Changing an antibody Fv against a halobacterial CBM6 domain

A tyrosine sits in a target loop beside a glutamate, at a site built mostly of loops and rich in aspartate and arginine. The target is a CBM6 domain-containing protein from Halobacteria, and the binder is an antibody Fv. All structures and binding effects here are computed, not measured in a laboratory.

Target: MSHRANYATLYLGVQLAPERRVLDLDWATNVGDTTDVYEFEVPTDDAQDAYVGLQAFDVGEYGHEIEVNGEPLSGFDIPPNDGWQYWVDTLTDVTLREGTNTLRIRRDPDSRDAFAVGTVTVHWKEPDGSI

Starting binder: VH: QVQLVQSGAEVKKPGSSVKVSCKASGGIFRHYGTSWVRQAPGQGLEWMGGIFPLVDYTNYAQKFQGRVTITADESTSTAYMELSSLRSEDTAVYYCARNKMGIDSLGIIQFLYSNIWGQGTTVTVSS VL: QSALTQPASVSASPGQSITISCTGTSSNVGYSDSVSWYQQHPGKAPKLLIFDVDWQKSGVSHRFSGSKSGNTASLTISGLQAEDEADYYCASDTDDGRFVFGTGTKVTVL

Computed backbone of the complex, before any changes:
């Protein structure tokens, strides 16, 4: 059975910051502890080997979460880094479903950390029905 | 939600050892420290030591150096505290707590604060 | 590292404010940007109230506030209520890679 790579791209462009620590970034509106729910489409009920990548800026602490379909990703924890980073990890505990899937990012509310998120991508492989 | 669940109460004789476990659920175990804190009856909180698996770091309060051993098993997300050569004054409630960790500009490991606590384990030492 | 010094007890009437001091050294409170405060009711585990000197944990009332100057941190409880009757501990990281608690303060609501 043939498979092909597929993906979705989500343009967040926000920061998650407590009011006292809002980053001076013209391009990133502060959303507080939690982003809006972002939707993406998966054209199959047989998505496999899924992984997520994200651009993150000025992550100071561990403990922030990414939720897919309402579930926090087990084993996903963005490492601290000054400035921009691109972080990638697998979706081992979450099943992508045919149709609308959701993504949301949460800041650790028991932390003073403030960070920004640029673009998020979700990748999977799917059965190749035709070209 | 992160939770810390400790092993059950123990009754021990002087001169023996006790080993208390602390199992974490949720979060990435190696990215946080685990502190061990005891409280004798009617007394205050006393930090015994802690472990930070990410960088293989363990440290102890001077008072307990040589009697306490703190270890962690990342595969089971479980920390352990073993206190040897028990005396009656070691009768206490023993807590584990998850610590947010830092590293300062000189490379000093920092136990910043304990944000989640286990339920406590009562250890009674009597002859 | 010796325990951080706190008053043994403090009492006040409902609605009043109290302040609990936590005095250490340049090797702990003076070094730290992360002094924390814990509340403990009888028979229960401690719970975090304030982290990083003056940040309330989620769900903690803004009646609890923290500050620090030099080697002394302070917890202020305003609008004192019956449920605030408990033991309170400060804690600090240290410049030798350790953690240290204060001696504890019993708060009594009269």
């Amino acid at each position: 059975m043939s498979h092909r790579a597929n993906y979705a791209t989500l343009y967040l462009g926000v920061q998650l910051a407590p009011e006292r620590r809002v980053l001076d970034l013209d391009w990133a509106t502060n959303v507080g502890d939690t982003t809006d729910v972002y939707e993406f489409e998966v054209p199959t009920d047989d998505a496999q080997d899924a992984y997520v990548g994200l651009q993150a800026f000025d992550v100071g602490e561990y403990g922030h979460e990414i939720e897919v379909n309402g579930e926090p990703l087990s084993g996903f924890d963005i490492p601290p880094n000054d400035g921009w980073q691109y972080w990638v990890d697998t979706l081992t505990d979450v099943t992508l479903r045919e149709g609308t899937n959701t993504l949301r990012i949460r800041r650790d509310p028991d932390s003073r950390d403030a960070f920004a998120v640029g673009t998020v991508t979700v990748h999977w492989k799917e059965p190749d029905g035709s070209i | 939600q992160v939770q810390l669940v400790q092993s059950g109460a123990e009754v021990k004789k002087p001169g023996s050892s006790v080993k208390v476990s602390c199992k974490a659920s949720g979060g990435i175990f190696r990215h946080y420290g685990t502190s061990w804190v005891r409280q004798a009856p009617g007394q205050g909180l006393e930090w015994m030591g802690g472990i930070f698996p990410l960088v293989d770091y363990t440290n102890y309060a001077q008072k307990f150096q040589g009697r306490v051993t703190i270890t962690a098993d990342e595969s089971t997300s479980t920390a352990y505290m073993e206190l040897s050569s028990l005396r009656s004054e070691d009768t206490a409630v023993y807590y584990c707590a998850r610590n947010k960790m830092g590293i300062d500009s000189l490379g000093i490991i920092q136990f910043l604060y304990s944000n989640i606590w286990g339920q406590g384990t009562t250890v009674t030492v009597s002859s | 590292q010796s325990a951080l010094t706190q008053p043994a007890s403090v009492s006040a009437s409902p609605g009043q404010s109290i302040t609990i001091s936590c005095t250490g050294t340049s090797s702990n409170v003076g070094y730290s940007d992360s002094v924390s405060w814990y509340q403990q009711h009888p028979g229960k585990a401690p719970k975090l109230l304030i982290f990083d000197v003056d940040w309330q944990k989620s769900g903690v009332s803004h009646r609890f506030s923290g500050s620090k100057s030099g080697n002394t941190a302070s917890l202020t409880i305003s609008g004192l209520q019956a449920e605030d009757e408990a033991d309170y501990y400060c804690a600090s990281d240290t410049d030798d890679g350790r953690f240290v608690f204060g001696t504890g303060t019993k708060v009594t609501v009269l």

HC and LC mark the binder's heavy and light chains, and numbering runs sequentially along each chain. Each step alters the parent, the best design so far.

Q: LC D54, in CDR-L2, holds target R20 by a salt bridge and a backbone hydrogen bond. Which is predicted to bind more strongly, LC D54V or the parent?

A: The parent, by far. The variant cannot be placed reliably on the target. Valine has no charge or polar tip to offer the arginine, which probably matters.

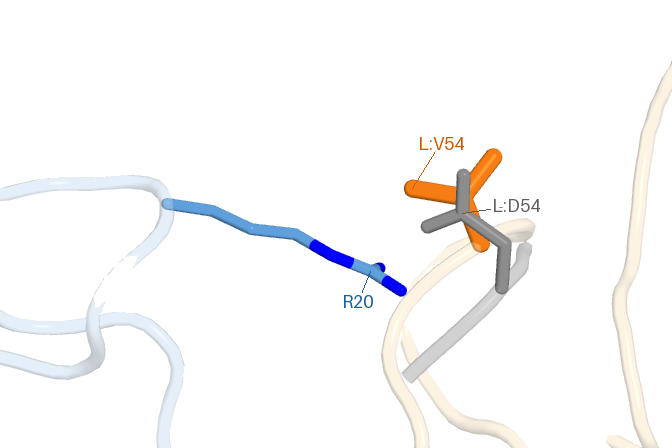
LC D54V beside target R20, with the old side chain gray, the new one orange and target residues blue. These views use one predicted model apiece and draw its polar contacts as dashes; the text follows the consensus of the predictions, so the two can differ.

Q: HC I28, in CDR-H1, lies against target G75, F76 and D77. LC W55, in CDR-L2, rests on target P18, R20, R21 and R112. How does HC I28W + LC W55E affect predicted affinity?

A: It falls sharply, and no dependable complex emerges. Glutamate may be a poor substitute for a broad ring among arginines, or the new tryptophan may crowd its patch.

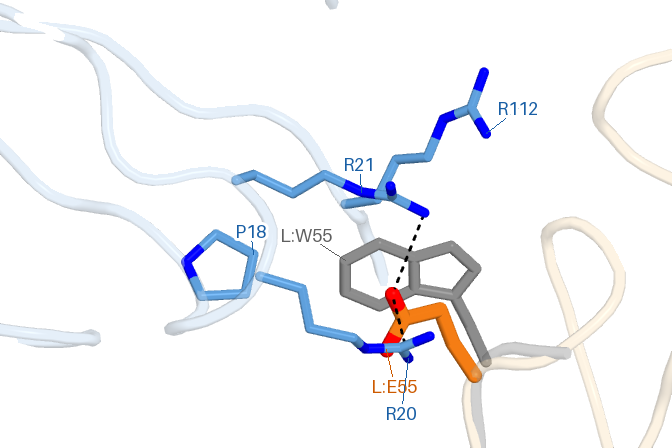
LC W55E with target P18, R20, R21 and R112.

Q: Does LC D54S, replacing the aspartate paired with target R20, enhance predicted binding?

A: No, it reduces it. Serine keeps the backbone hydrogen bond but trades the salt bridge for a neutral hydrogen bond. Taken with valine, this suggests that polarity helps here and negative charge helps more.

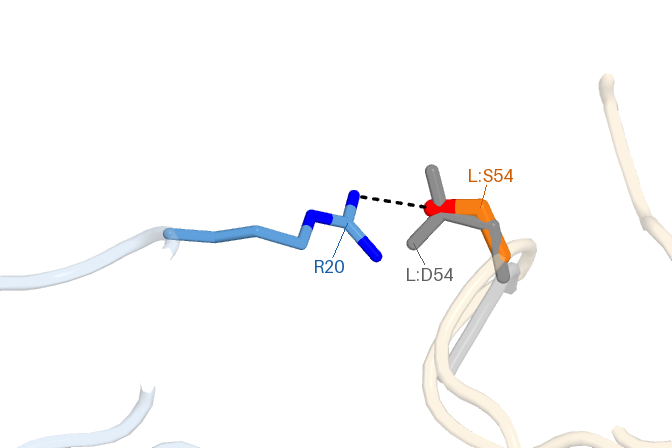
LC D54S with target R20.

Q: HC Y32, in CDR-H1, hydrogen-bonds to the backbone of target G63, and framework residue LC F51 lies against target D110 and S111. Does HC Y32I + LC F51L improve the modelled fit?

A: No, predicted binding worsens greatly, and the binder's position becomes uncertain. Both rings and a hydroxyl go at once, so neither change can be singled out.

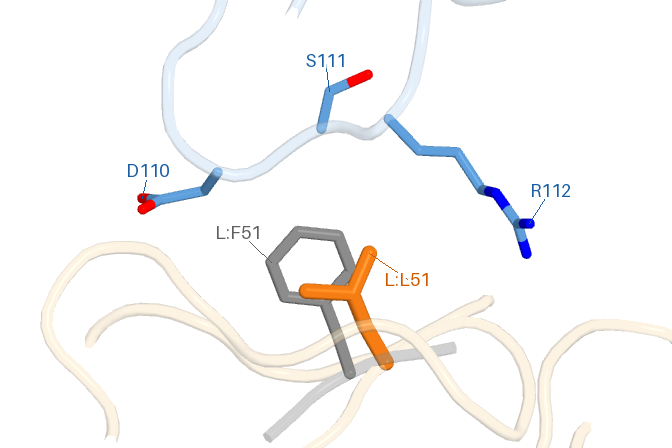
LC F51L with target D110, S111 and R112.

Q: LC W55 covers target P18 and the nearby arginines, while LC K57 forms a salt bridge with target D110. Is LC W55I + LC K57Y a predicted gain in affinity?

A: No, it is a large loss, with no trustworthy placement. A smaller side chain at LC 55 and a neutral one at LC 57 could each contribute.

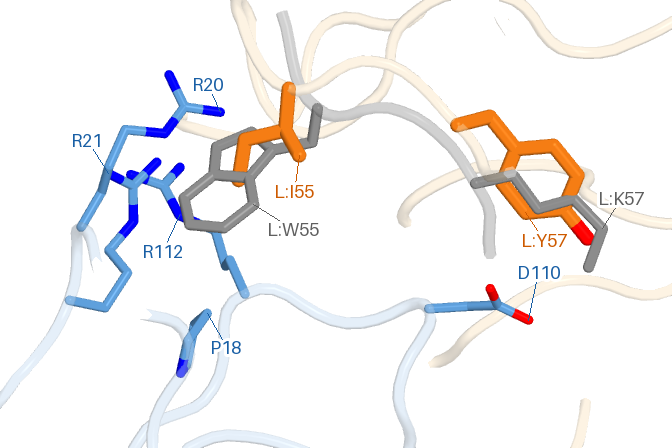
LC W55I + LC K57Y with target P18, R20, R21, D110 and R112.

Q: HC Y113, in CDR-H3, hydrogen-bonds to the backbone of target D110. Could HC Y113L cost the binder some predicted grip?

A: Yes, the grip loosens. Leucine makes no lasting contact, and HC K100 loses its hydrogen bond to the target Y62 backbone. The missing side-chain donor is a likely cause.

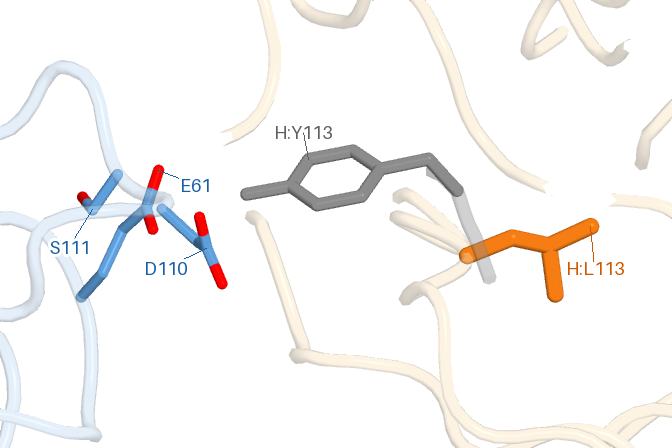
HC Y113L with target E61, D110 and S111.

Q: HC Y113K replaces the same partner of target D110. Is the variant or the parent predicted to bind more strongly?

A: Neither; they look equivalent, so the parent stays. Lysine keeps the bond to the D110 backbone, though LC D54 loses its backbone bond to target R20. A long donor seems to matter more here than a ring.

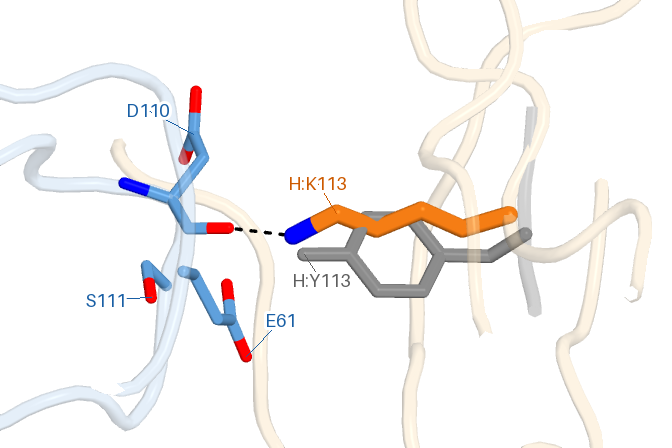
HC Y113K with target E61, D110 and S111.

Q: In CDR-H3, HC K100 forms salt bridges with target E61 and D108 and bonds to the Y62 backbone, while HC I103 has no consistent contact. What does HC K100H + HC I103K do to predicted affinity?

A: Affinity increases, and this becomes the parent. HC H100 hydrogen-bonds to target D108 and lies against D110, and HC K103 meets target P80. The binder shifts: HC I28 leaves target G75 and D77 for E65, P72 and S74, and HC H31 loses its packing with target Y62. The new seating may outweigh the lost salt bridges, but neither change can take the credit alone.

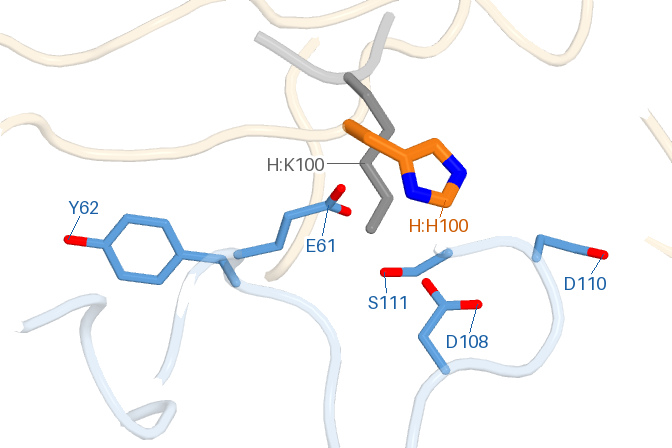
HC K100H with target E61, Y62, D108, D110 and S111.

Q: HC R30, in CDR-H1, only grazes target S74 and G75. Does HC R30N enhance predicted binding?

A: Yes, and it is carried forward. Asparagine merely brushes S74, but neighbouring HC H31 gains hydrogen bonds to target D77 and the H64 backbone, while HC L54 loses contact with D77. The benefit looks indirect, perhaps because a shorter side chain lets the loop settle.

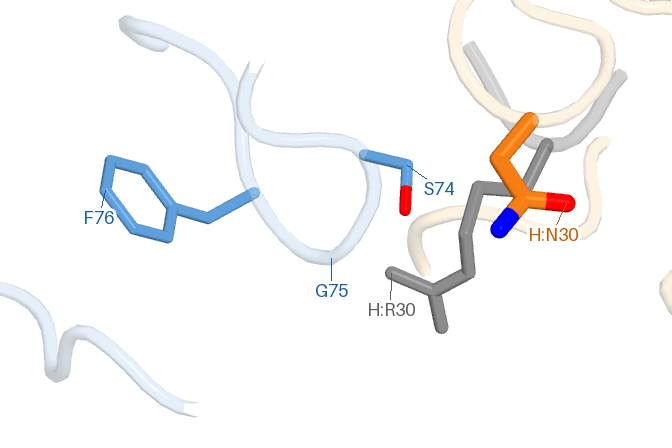
HC R30N with target S74, G75 and F76.

Q: HC K103 rests against target P80, and LC D52, in CDR-L2, forms a salt bridge with target R112 despite lying near acidic E61. Does HC K103D + LC D52S improve the modelled fit?

A: No, predicted binding worsens greatly. Serine still touches R112 without the salt bridge, and aspartate hardly reaches P80. HC H100 and HC Y113 trade hydrogen bonds with target E61 for ones with D108 and the D110 backbone, respectively. The lost charge pair or the added acid could be responsible.

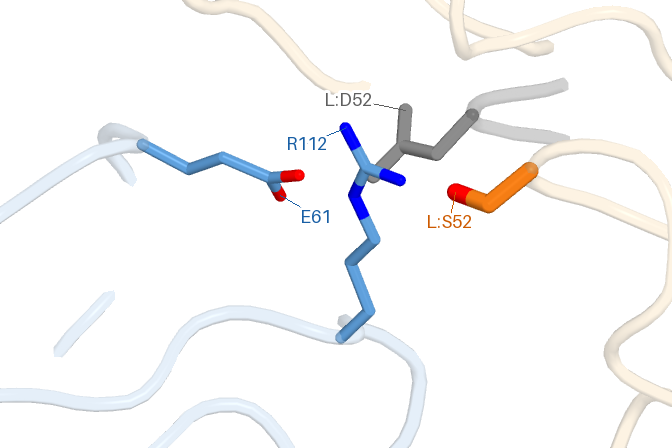
LC D52S with target E61 and R112.

Q: In CDR-H3, HC M101 lies against target Y62 and bonds to it backbone to backbone, while HC G102 skims target G60, Y62 and P80. Is HC M101Y + HC G102Y a predicted gain in affinity?

A: No, affinity drops steeply, and no convincing complex forms. There may be too little room for two rings where the backbones meet.

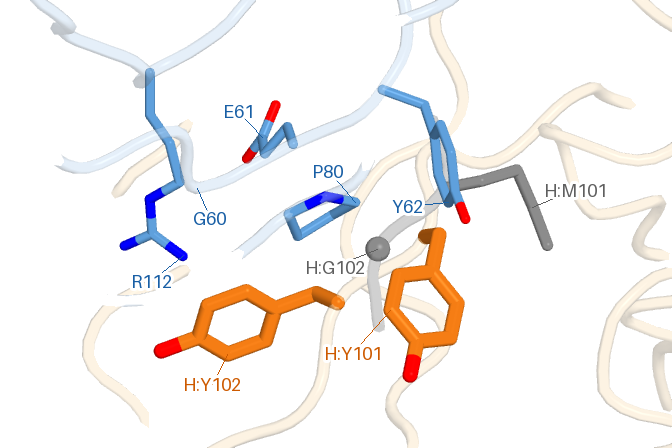
HC M101Y + HC G102Y with target G60, E61, Y62, P80 and R112.

Q: HC K103 contacts target P80, while HC L106, also in CDR-H3, makes no regular contact. Could HC K103R + HC L106D cost some predicted grip?

A: Yes, a great deal. Neither new residue engages the target consistently, and HC H100 loses its contacts with target E61 and D110. The loop may be disturbed, though the contacts do not show how.

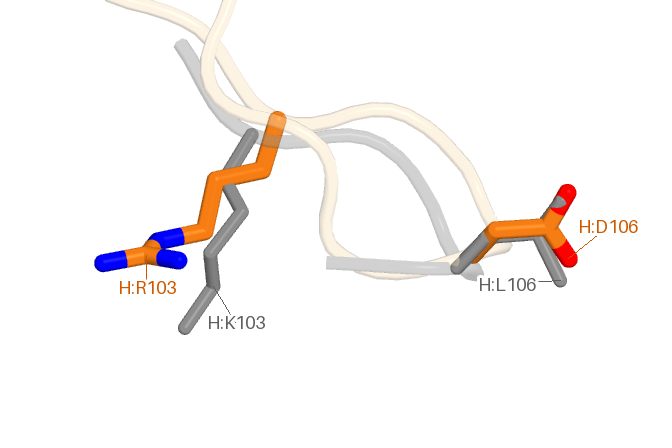
HC K103R + HC L106D, with the old binder laid onto the new pose and no target residue close enough to draw.

Q: HC L54, in CDR-H2, leans on target Y62, and HC H100 in this parent hydrogen-bonds to target E61 and lies against D110. Which is predicted to bind more strongly, HC L54I + HC H100I or the parent?

A: The parent, by a wide margin. The variant has no reliable placement. Isoleucine probably suits the acids around HC 100 poorly, though the altered branching at HC 54 may also count.

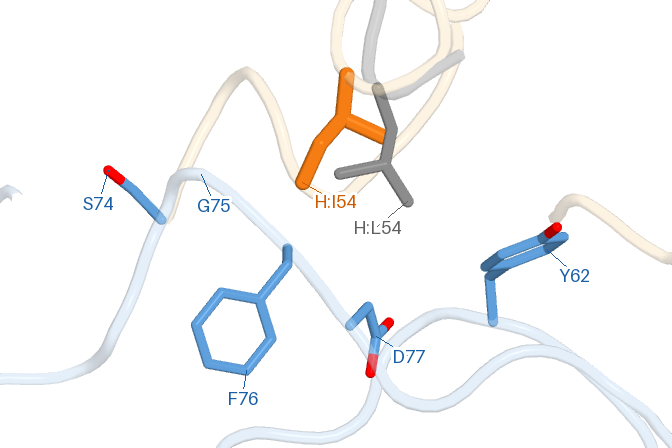
HC L54I laid onto the parent's pose, with target Y62, S74, G75, F76 and D77.

Q: HC G102 makes only glancing contact with target G60, Y62 and P80. How does HC G102S affect predicted affinity?

A: Affinity increases, making this the parent. Serine hydrogen-bonds to the target G60 backbone, although HC K103 eases away from P80. A small polar group seems to fit where tyrosine may have been too bulky.

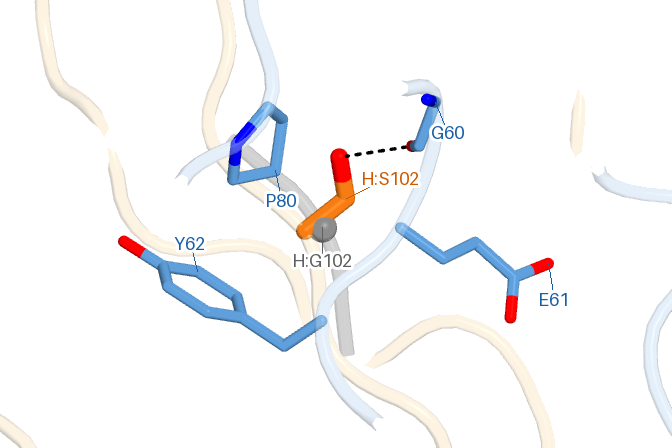
HC G102S with target G60, E61, Y62 and P80.

Q: HC K103 now just brushes target Y62, P79 and P80. Does HC K103R enhance predicted binding?

A: No, binding is about the same, and lysine stays. Arginine settles against P80 without clear benefit. This points to HC L106D as the trouble in the earlier pair, although that parent lacked HC S102.

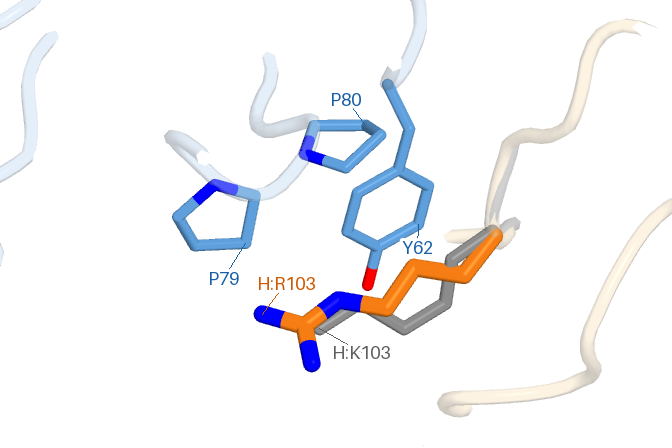
HC K103R with target Y62, P79 and P80.

Q: LC F51 now lies against target S111 and R112. Does LC F51K improve the modelled fit?

A: No, predicted binding worsens greatly. Lysine bonds to the target D110 backbone but gives up the ring's packing. HC Y113 also bonds to that backbone and loses packing with target E61, while HC H31 loses a bond to the target F76 backbone. As with the leucine variant, the missing ring may matter, and a positive charge near R112 could add to the cost.

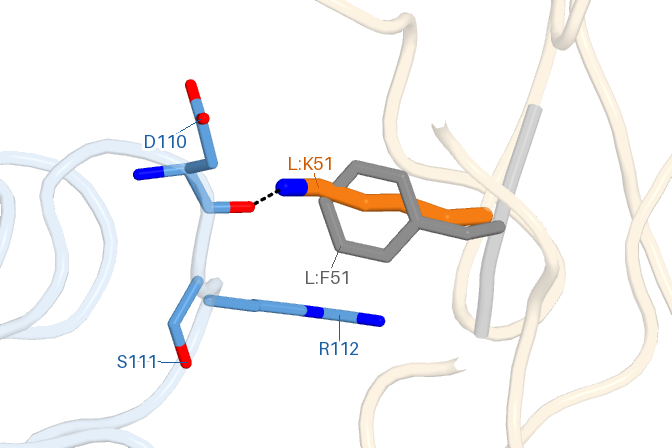
LC F51K with target D110, S111 and R112.

The best design carries HC R30N + HC K100H + HC G102S + HC I103K. It is predicted to bind far better than the start, with a confidently modelled interface.

Final binder: VH: QVQLVQSGAEVKKPGSSVKVSCKASGGIFNHYGTSWVRQAPGQGLEWMGGIFPLVDYTNYAQKFQGRVTITADESTSTAYMELSSLRSEDTAVYYCARNHMSKDSLGIIQFLYSNIWGQGTTVTVSS VL: QSALTQPASVSASPGQSITISCTGTSSNVGYSDSVSWYQQHPGKAPKLLIFDVDWQKSGVSHRFSGSKSGNTASLTISGLQAEDEADYYCASDTDDGRFVFGTGTKVTVL

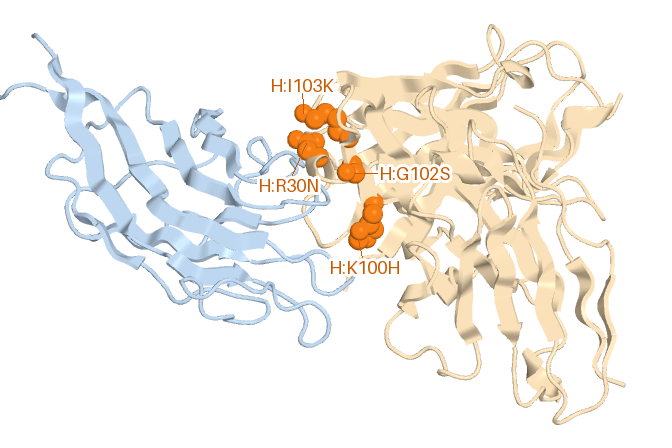
The final complex, with the target pale blue, the binder pale orange and the changed side chains as orange spheres.

Around target G60 to G63, the predictions favor a close approach by CDR-H3, with the HC M101 backbone meeting target Y62 and a small polar serine at HC 102. HC F52 and HC L54 give Y62 nonpolar cover. Toward acidic target E61, D108 and D110, they favor hydrogen-bonding side chains: HC Y32, HC H100 and a long donor at HC 113. Beside target S74 to D77, they favor a short polar residue at HC 30, with HC H31 supplying hydrogen bonds.

At the target's arginines, they favor acids at LC 52 and LC 54, both paired with R112 in the final model, and rings at LC 51 and LC 55. They disfavor neutralizing LC D54, putting lysine at LC 51 or placing leucine at HC 113. On the weaker evidence of paired changes, they also discourage losing LC D52 or LC W55, crowding HC 101 and HC 102, and adding acids at HC 103 or HC 106.